# Mutating a minibinder against a DUF4124 domain-containing protein

The target is a DUF4124 domain-containing protein from Pseudomonadota.

Target sequence: MKLPTLLLVNALAGFASLSFAADDPRCLAEYKAEEARIMRDAGQAAKTNPPGRDLKAQQQIMTPVHDALKAASEKAENCNREARAAAYRDNRAAIDLRTRQCTEKADRQLDELRKRSGGRAELSRDEQIARRSGEDRILDERMDCLRKVQ

Starting binder: SILAQILLQFLDHLIRRRRLLGSDRSPAERQYRKLIENGSRGVDEDEVREFRSDLPDEELREDFELFFGPFF

In silico complex, binder last:
């Protein structure tokens, strides 16, 4: 029985596409404000008690700063995830359509890029590098498109 | 090395920040992967200075200077 397997694969592909739903401007604003506060406080602390050229001292000062920045980014990611879940519940059909549009555009661009590379079994080193660079750009554009889905 | 560890912290921050803000993250991810692959070689101050000079904007250079301090 082959049909149940194909349906499962399609369902998983749909869930993977959902993970790239648009960012919430409120979540981003809160992240930028928190980032700025963390960096300002760290800059003031460094002015009050400079570590000098001691790399170990610098690392000890910056490790908790990095931990705070990491926590702020994780909080923003959770904020976006919650906003995406709420938006998806409210607007599933439109979000699925926009997600498909982003994916299909990237697939068409990848197909065109691969056709221009000749589809040959052998590519020169320069051709391989150029093809990968183009593929990376297309995938970055897909990610940006998906971030705007909402 | 300690310098490599600071660089990894900075690259982690750049990758996380760019994931949220939607800017191009490919260069930072490539540098992070390159550093991991070359881990046993470490990194020296001249390599870090060159990396600093390649940063694309002033905000990132300010963040760099906070992470690395007066060494550069």
């Amino acid at each position: 029985m082959k049909l149940p397997t194909l349906l499962l694969v399609n369902a998983l592909a749909g869930f993977a596409s959902l993970s790239f739903a648009a960012d919430d401007p409120r979540c981003l604003a809160e992240y930028k404000a928190e980032e700025a506060r963390i960096m300002r406080d760290a800059g003031q602390a460094a002015k009050t008690n400079p570590p000098g050229r001691d790399l170990k001292a610098q690392q000890q000062i910056m490790t908790p700063v990095h931990d705070a920045l990491k926590a702020a980014s994780e909080k923003a990611e959770n904020c976006n995830r919650e906003a995406r879940a709420a938006a998806y519940r409210d607007n599933r059909a439109a979000i699925d359509l926009r997600t498909r549009q982003c994916t299909e555009k990237a697939d068409r661009q990848l197909d065109e890029l691969r056709k221009r590379s000749g589809g040959r079994a052998e590519l020169s080193r320069d051709e391989q590098i150029a093809r990968r660079s183009g593929e990376d750009r297309i995938l970055d554009e897909r990610m940006d498109c998906l971030r705007k889905v909402q | 090395s300690i310098l490599a560890q600071i660089l990894l912290q900075f690259l982690d921050h750049l990758i996380r920040r760019r994931r949220l803000l939607g800017s191009d993250r490919s260069p930072a991810e490539r540098q992070y992967r390159k550093l991991i692959e070359n881990g046993s070689r470490g990194v020296d101050e001249d390599e870090v200075r060159e990396f600093r000079s390649d940063l694309p904007d002033e905000e990132l250079r300010e963040d760099f200077e906070l992470f690395f301090g007066p060494f550069f």

Every structure and every effect on binding here is predicted by computation rather than measured.

## Round 1: tyrosine in place of Arg16

Problem: Is binding lost with tyrosine in place of the binder's Arg16?

Solution: Yes, predicted binding declines sharply. Arg16 forms a salt bridge with target Glu74 and a hydrogen bond with Ser73. Uncharged tyrosine makes neither, lying against target Tyr31, Ser73 and Glu77 as the binder docks differently. The parent, meaning the best design so far, stays unchanged.

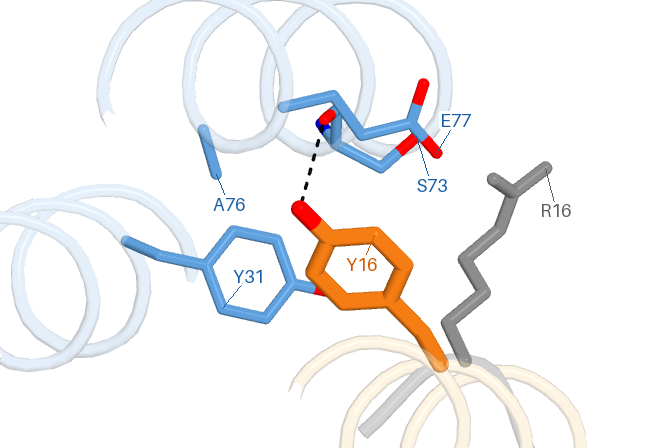
Tyrosine (orange) in place of Arg16 (gray), with target Tyr31, Ser73, Ala76 and Glu77 (blue). Only one of the repeated predictions is pictured each time, with dashes for its possible hydrogen bonds; some don't hold up in repeat predictions, and the text doesn't count them.

## Round 2: leucine in place of Ile6

Problem: What does leucine in place of Ile6 do to affinity?

Solution: It leaves predicted affinity about the same. Similarly hydrophobic, leucine keeps the contact with target Gln59 and adds Met62, while binder Pro70 loses target Gly52. The parent keeps isoleucine.

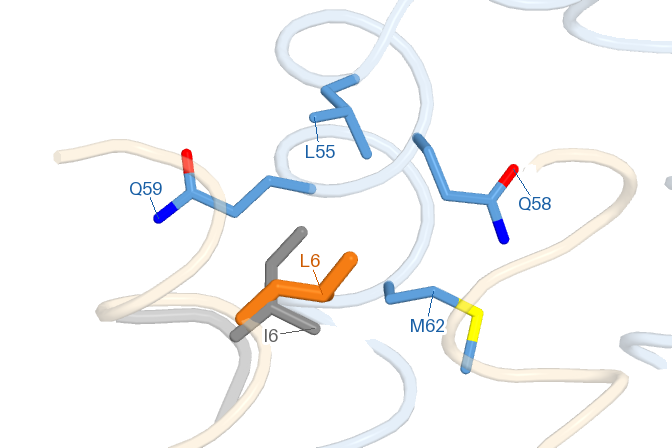
Leucine in place of Ile6, with target Gln59 and Met62.

## Round 3: lysine in place of Arg16, arginine in place of Phe67

Problem: Tell me whether this variant gains or loses affinity.

Solution: It loses heavily in predicted affinity, and cannot be placed reliably on the target. Lysine shortens the side chain that reached target Glu74, and arginine puts charge where phenylalanine met hydrophobic target Met62 and Leu69. Either could be responsible.

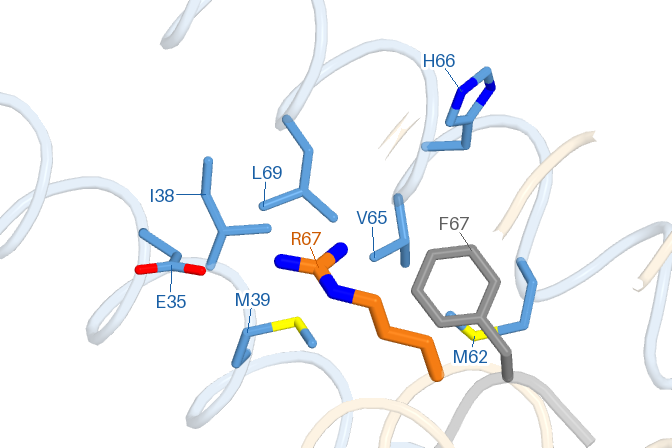
Arginine in place of Phe67, overlaid on the parent's pose with target Met62 and Leu69.

## Round 4: serine in place of Gly69

Problem: Is binding lost with serine in place of Gly69?

Solution: No, predicted binding improves. Glycine only grazes target Gln58, whereas serine hydrogen-bonds to it, which plausibly steadies this end of the binder. The binder shifts: its Leu66 gains target Gly43, and its Pro70 trades target Gly52 for Leu55 and Gln58. Ser69 is carried forward.

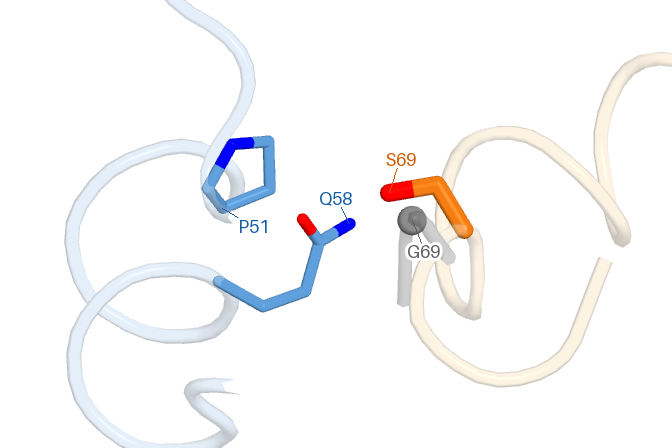
Serine in place of Gly69, with target Pro51 and Gln58.

## Round 5: aspartate in place of Arg25, arginine in place of Ser40

Problem: What do these mutations do to affinity?

Solution: They leave computed affinity essentially alone. Neither position holds a lasting target contact in parent or variant, which may explain why the charge changes are tolerated. Neither is kept.

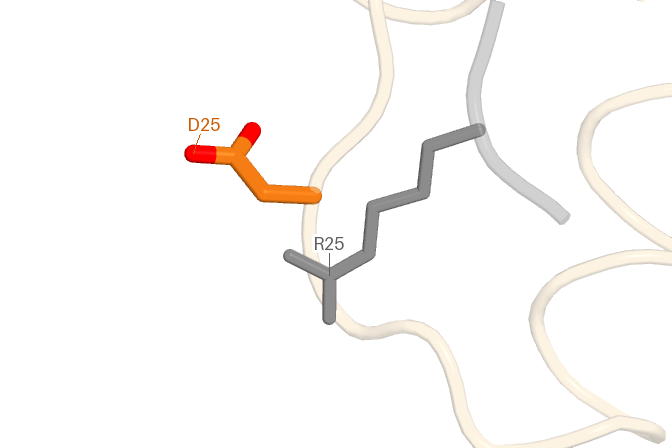
Aspartate in place of Arg25, with no target residue nearby.

## Round 6: valine in place of Ile2, alanine in place of Phe71

Problem: Does this variant gain or lose affinity?

Solution: It loses predicted affinity. Valine keeps target Leu55 and Gln59 but drops Lys56, and alanine touches target Arg53 instead of Leu55. The binder moves, and its Ser69 loses the bond to target Gln58. Smaller side chains probably cover this patch less well, though their effects cannot be separated.

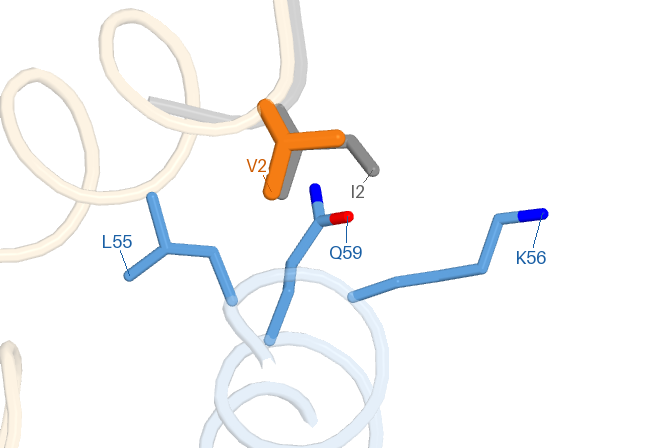
Valine in place of Ile2, with target Leu55, Lys56 and Gln59.

## Round 7: arginine in place of Gln9, alanine in place of Glu62

Problem: Is binding lost with this pair?

Solution: Yes, modelled binding declines steeply. Gln9 hydrogen-bonds to target Thr63 and rests against His66. Arginine loses that bond, touching target His66 and Leu69 in a different docking arrangement. Binder position 62 has no stable contact either way, so suspicion falls on arginine, without proof from this pair.

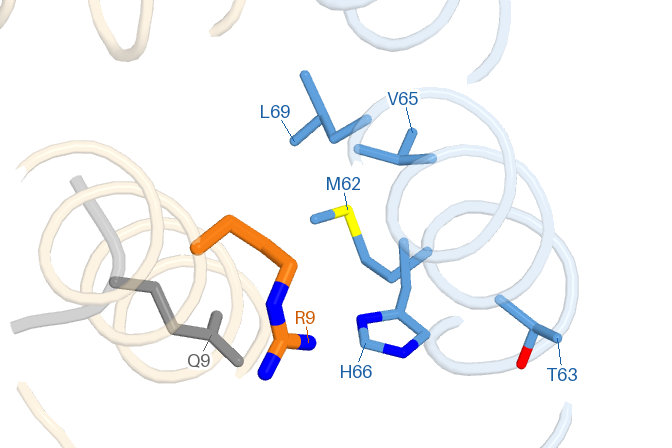
Arginine in place of Gln9, with target Thr63, His66 and Leu69.

## Round 8: alanine in place of Asp63

Problem: What does alanine in place of Asp63 do to affinity?

Solution: It greatly reduces predicted affinity. Removing a negative charge near target Glu35 might seem helpful, but alanine also gives up aspartate's contact with target Met39. The binder shifts, and its His13 loses a hydrogen bond and packing with target Glu35. Asp63 may therefore help seat the binder.

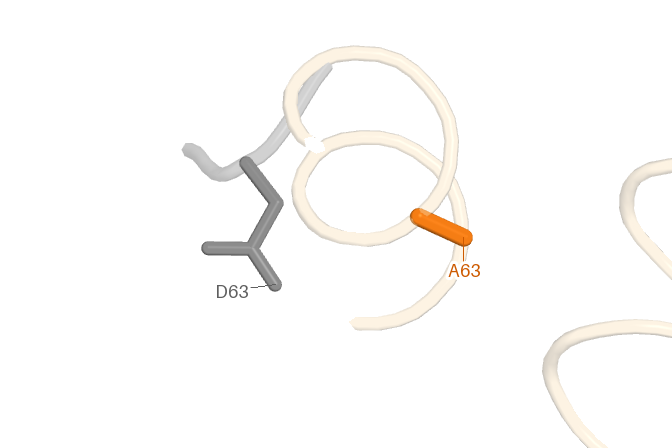
Alanine in place of Asp63, with no target residue close enough to draw.

## Round 9: arginine in place of Gln9

Problem: Tell me whether this mutation alone gains or loses affinity.

Solution: It loses much of the predicted affinity. Arginine again touches target His66, misses the hydrogen bond to Thr63 and changes the docking. It is thus harmful without Ala62, perhaps because it is too long for glutamine's place.

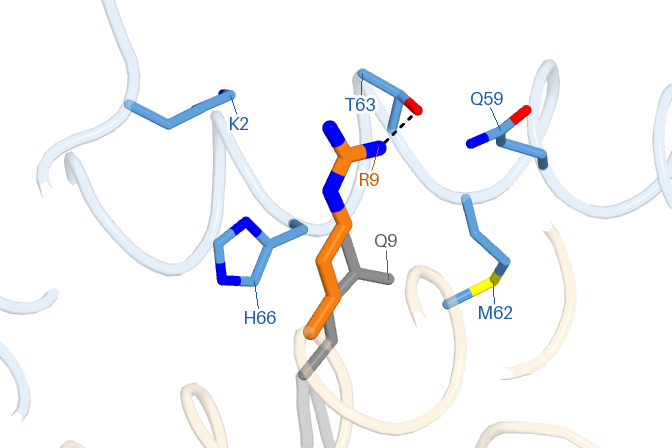
Arginine in place of Gln9, with target Met62, Thr63 and His66.

## Round 10: serine in place of Asn38

Problem: Is binding lost with serine in place of Asn38?

Solution: Yes, computed binding declines. The binder shifts, but neither residue consistently touches the target, so the contacts do not explain the loss.

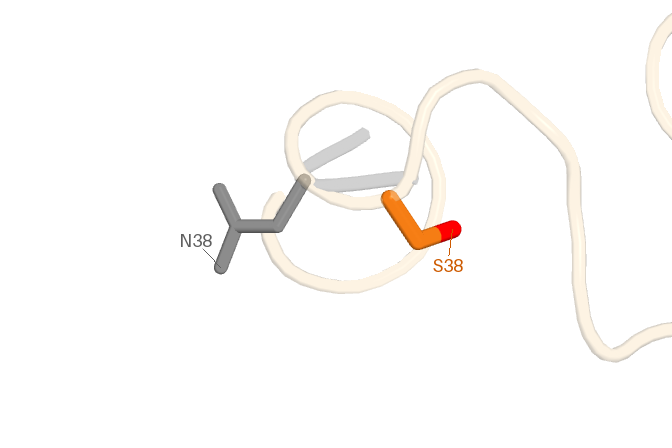
Serine in place of Asn38, with no target residue nearby.

## Round 11: valine in place of Ile15

Problem: What does valine in place of Ile15 do to affinity?

Solution: It leaves predicted affinity roughly unchanged. The mutation trims one carbon from a side chain that engages the target neither before nor after. The parent stands.

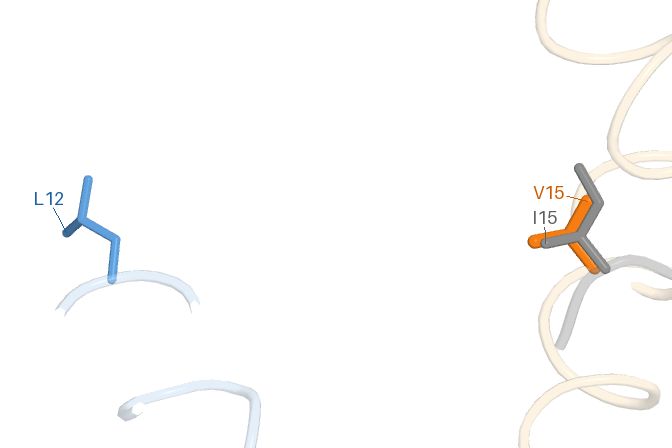
Valine in place of Ile15, with target Leu12.

## Round 12: histidine in place of Gln9, serine in place of Asp12

Problem: Does this variant gain or lose affinity?

Solution: It suffers a large predicted loss, and no dependable complex emerges. In the parent, Gln9 and Asp12 hydrogen-bond to target Thr63 and His66 respectively, and both lean on that histidine. The replacements are polar too, but may lack the shape or reach for those bonds.

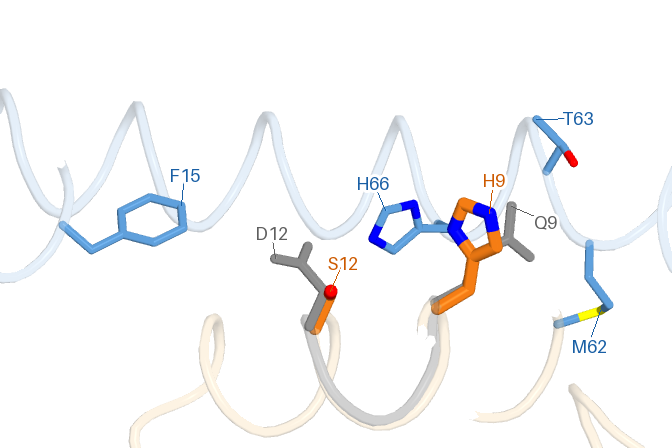
Histidine and serine in place of Gln9 and Asp12, overlaid on the parent's pose with target Thr63 and His66.

## Round 13: valine in place of Leu35, glycine in place of Ser40

Problem: Is binding lost with these mutations?

Solution: No, predicted binding strengthens. Neither position has a persistent target contact before or after. Elsewhere, binder Arg19 gains a salt bridge with target Glu77, while binder Asp24 approaches the like-charged target Asp140. The benefit seems indirect and cannot be assigned to either mutation. Both join Ser69 in the parent.

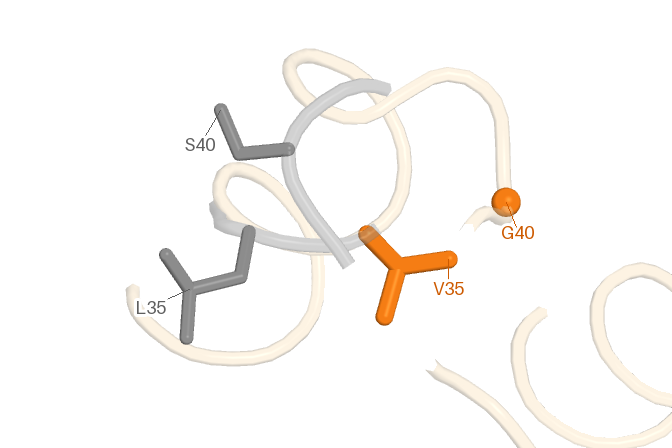
Valine and glycine in place of Leu35 and Ser40, with no target residue nearby.

## Round 14: leucine in place of Ile6, aspartate in place of Pro70

Problem: What does this pair do to affinity?

Solution: It reduces modelled affinity. Leucine adds target Met62, but aspartate touches only target Gly52, where proline fitted against Arg53, Leu55 and Gln58. The binder's Arg19 salt bridge and Ser69 hydrogen bond also disappear. Since leucine alone was neutral in an earlier parent, losing proline's rigid, nonpolar ring is the likelier cause.

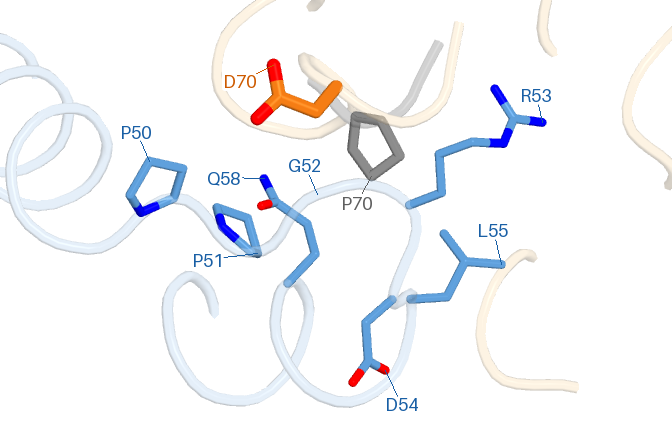
Aspartate in place of Pro70, with target Gly52, Arg53, Leu55 and Gln58.

## Round 15: asparagine in place of Gln5, valine in place of Phe67

Problem: Tell me whether this variant gains or loses affinity.

Solution: Predicted affinity falls sharply. The shorter asparagine loses the hydrogen bond to target Gln59. Valine keeps neither phenylalanine's packing against target Met62 and Leu69 nor its backbone bond to Gln58, and the binder shifts. Lost reach at either position could contribute.

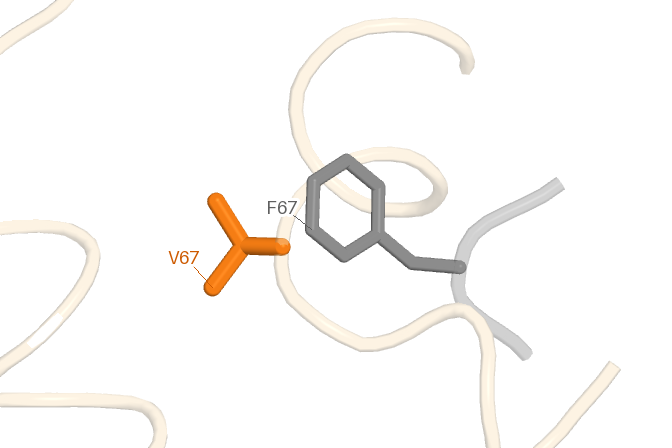
Valine in place of Phe67, with no target residue close enough to draw.

## Round 16: isoleucine in place of Arg16, glutamate in place of Arg19

Problem: Is binding lost with this pair?

Solution: Yes, predicted binding declines severely, leaving the binder's placement uncertain. The two arginines form salt bridges with target Glu74 and Glu77. Isoleucine removes one positive charge and glutamate reverses the other, probably a poor match for this acidic stretch.

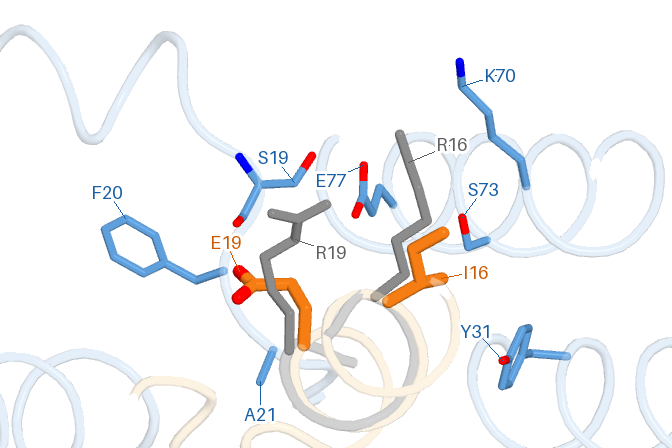
Isoleucine and glutamate in place of Arg16 and Arg19, overlaid on the parent's pose with target Lys70, Ser73 and Glu77.

## Round 17: glutamine in place of Asp12, alanine in place of Leu66

Problem: What do these mutations do to affinity?

Solution: They greatly reduce computed affinity. Glutamine preserves aspartate's contacts with target His66. Leu66 spans target Met39, Ala42, Gly43 and Met62, whereas alanine just brushes Met39. The binder's Arg16 salt bridge also goes. Lost hydrophobic packing is the likelier cause, though this pair does not isolate it.

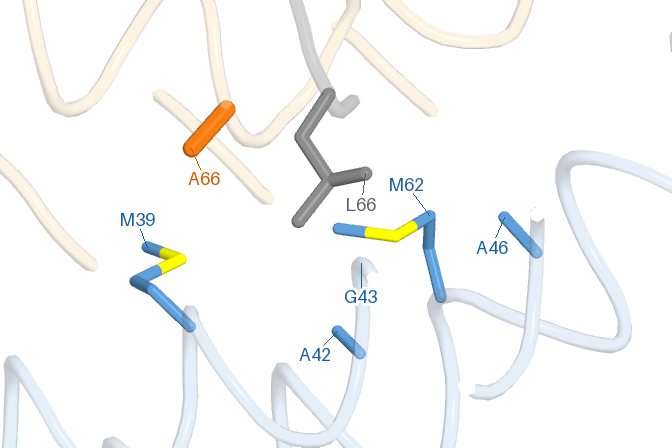
Alanine in place of Leu66, with target Met39, Ala42, Gly43 and Met62.

## Round 18: glutamine in place of Leu66

Problem: Does the binder gain or lose affinity with glutamine in place of Leu66?

Solution: It loses predicted affinity by a wide margin. Glutamine, similar in size but polar, scarcely reaches target Met39, and binder positions 66, 67 and 69 all lose hydrogen bonds to target Gln58. Together with the alanine variant, this suggests the patch needs both bulk and nonpolar character.

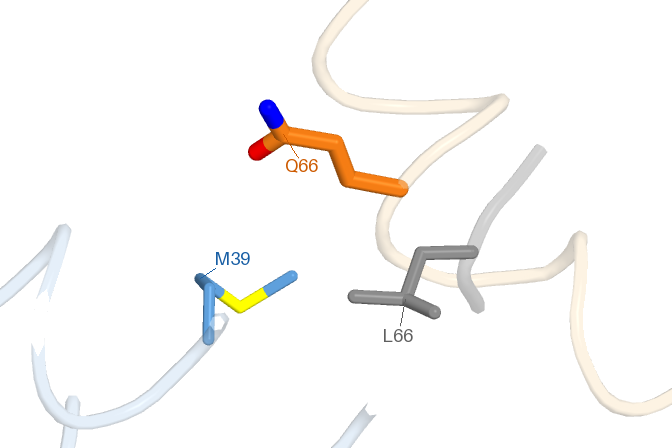
Glutamine in place of Leu66, with target Met39.

## What this target wants from a binder

The best design has valine in place of Leu35, glycine in place of Ser40 and serine in place of Gly69. It is predicted to bind far better than the start, with a confidently modelled interface.

Final binder: SILAQILLQFLDHLIRRRRLLGSDRSPAERQYRKVIENGGRGVDEDEVREFRSDLPDEELREDFELFFSPFF

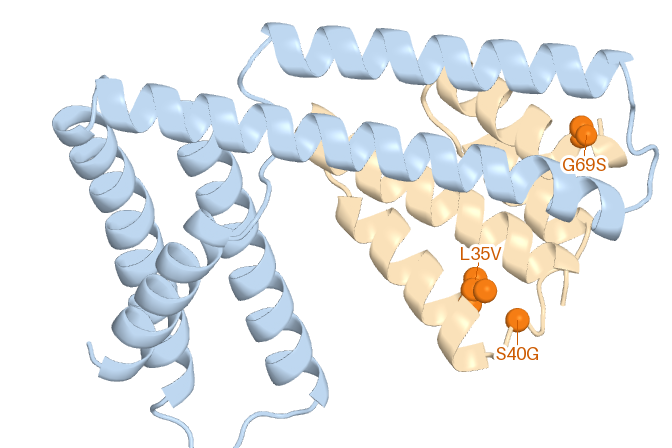
The final complex, with the target pale blue, the binder pale orange and the mutated side chains as orange spheres.

The predictions favor an interface carried by the binder's first and fourth helices. On the fourth, they favor large hydrophobic side chains: Leu66 against target Met39, Ala42 and Met62, and probably Phe67 against target Met62 and Leu69. Small, polar Ser69 bonds to target Gln58, and binder Asp63 is preferred to alanine despite a nearby negative charge. Binder Ile2, Pro70 and Phe71 cover target Leu55, although their support comes from paired mutations.

On the first helix, the predictions favor matched polar groups: Gln9 for target Thr63, a hydrogen-bonding residue at position 12 for target His66, and Arg16 and probably Arg19 for target Glu74 and Glu77. Positions away from the interface can also move predicted binding either way.

The predictions disfavor arginine at binder position 9, giving up Arg16, and shrinking the fourth helix's hydrophobic contact residues or making them polar.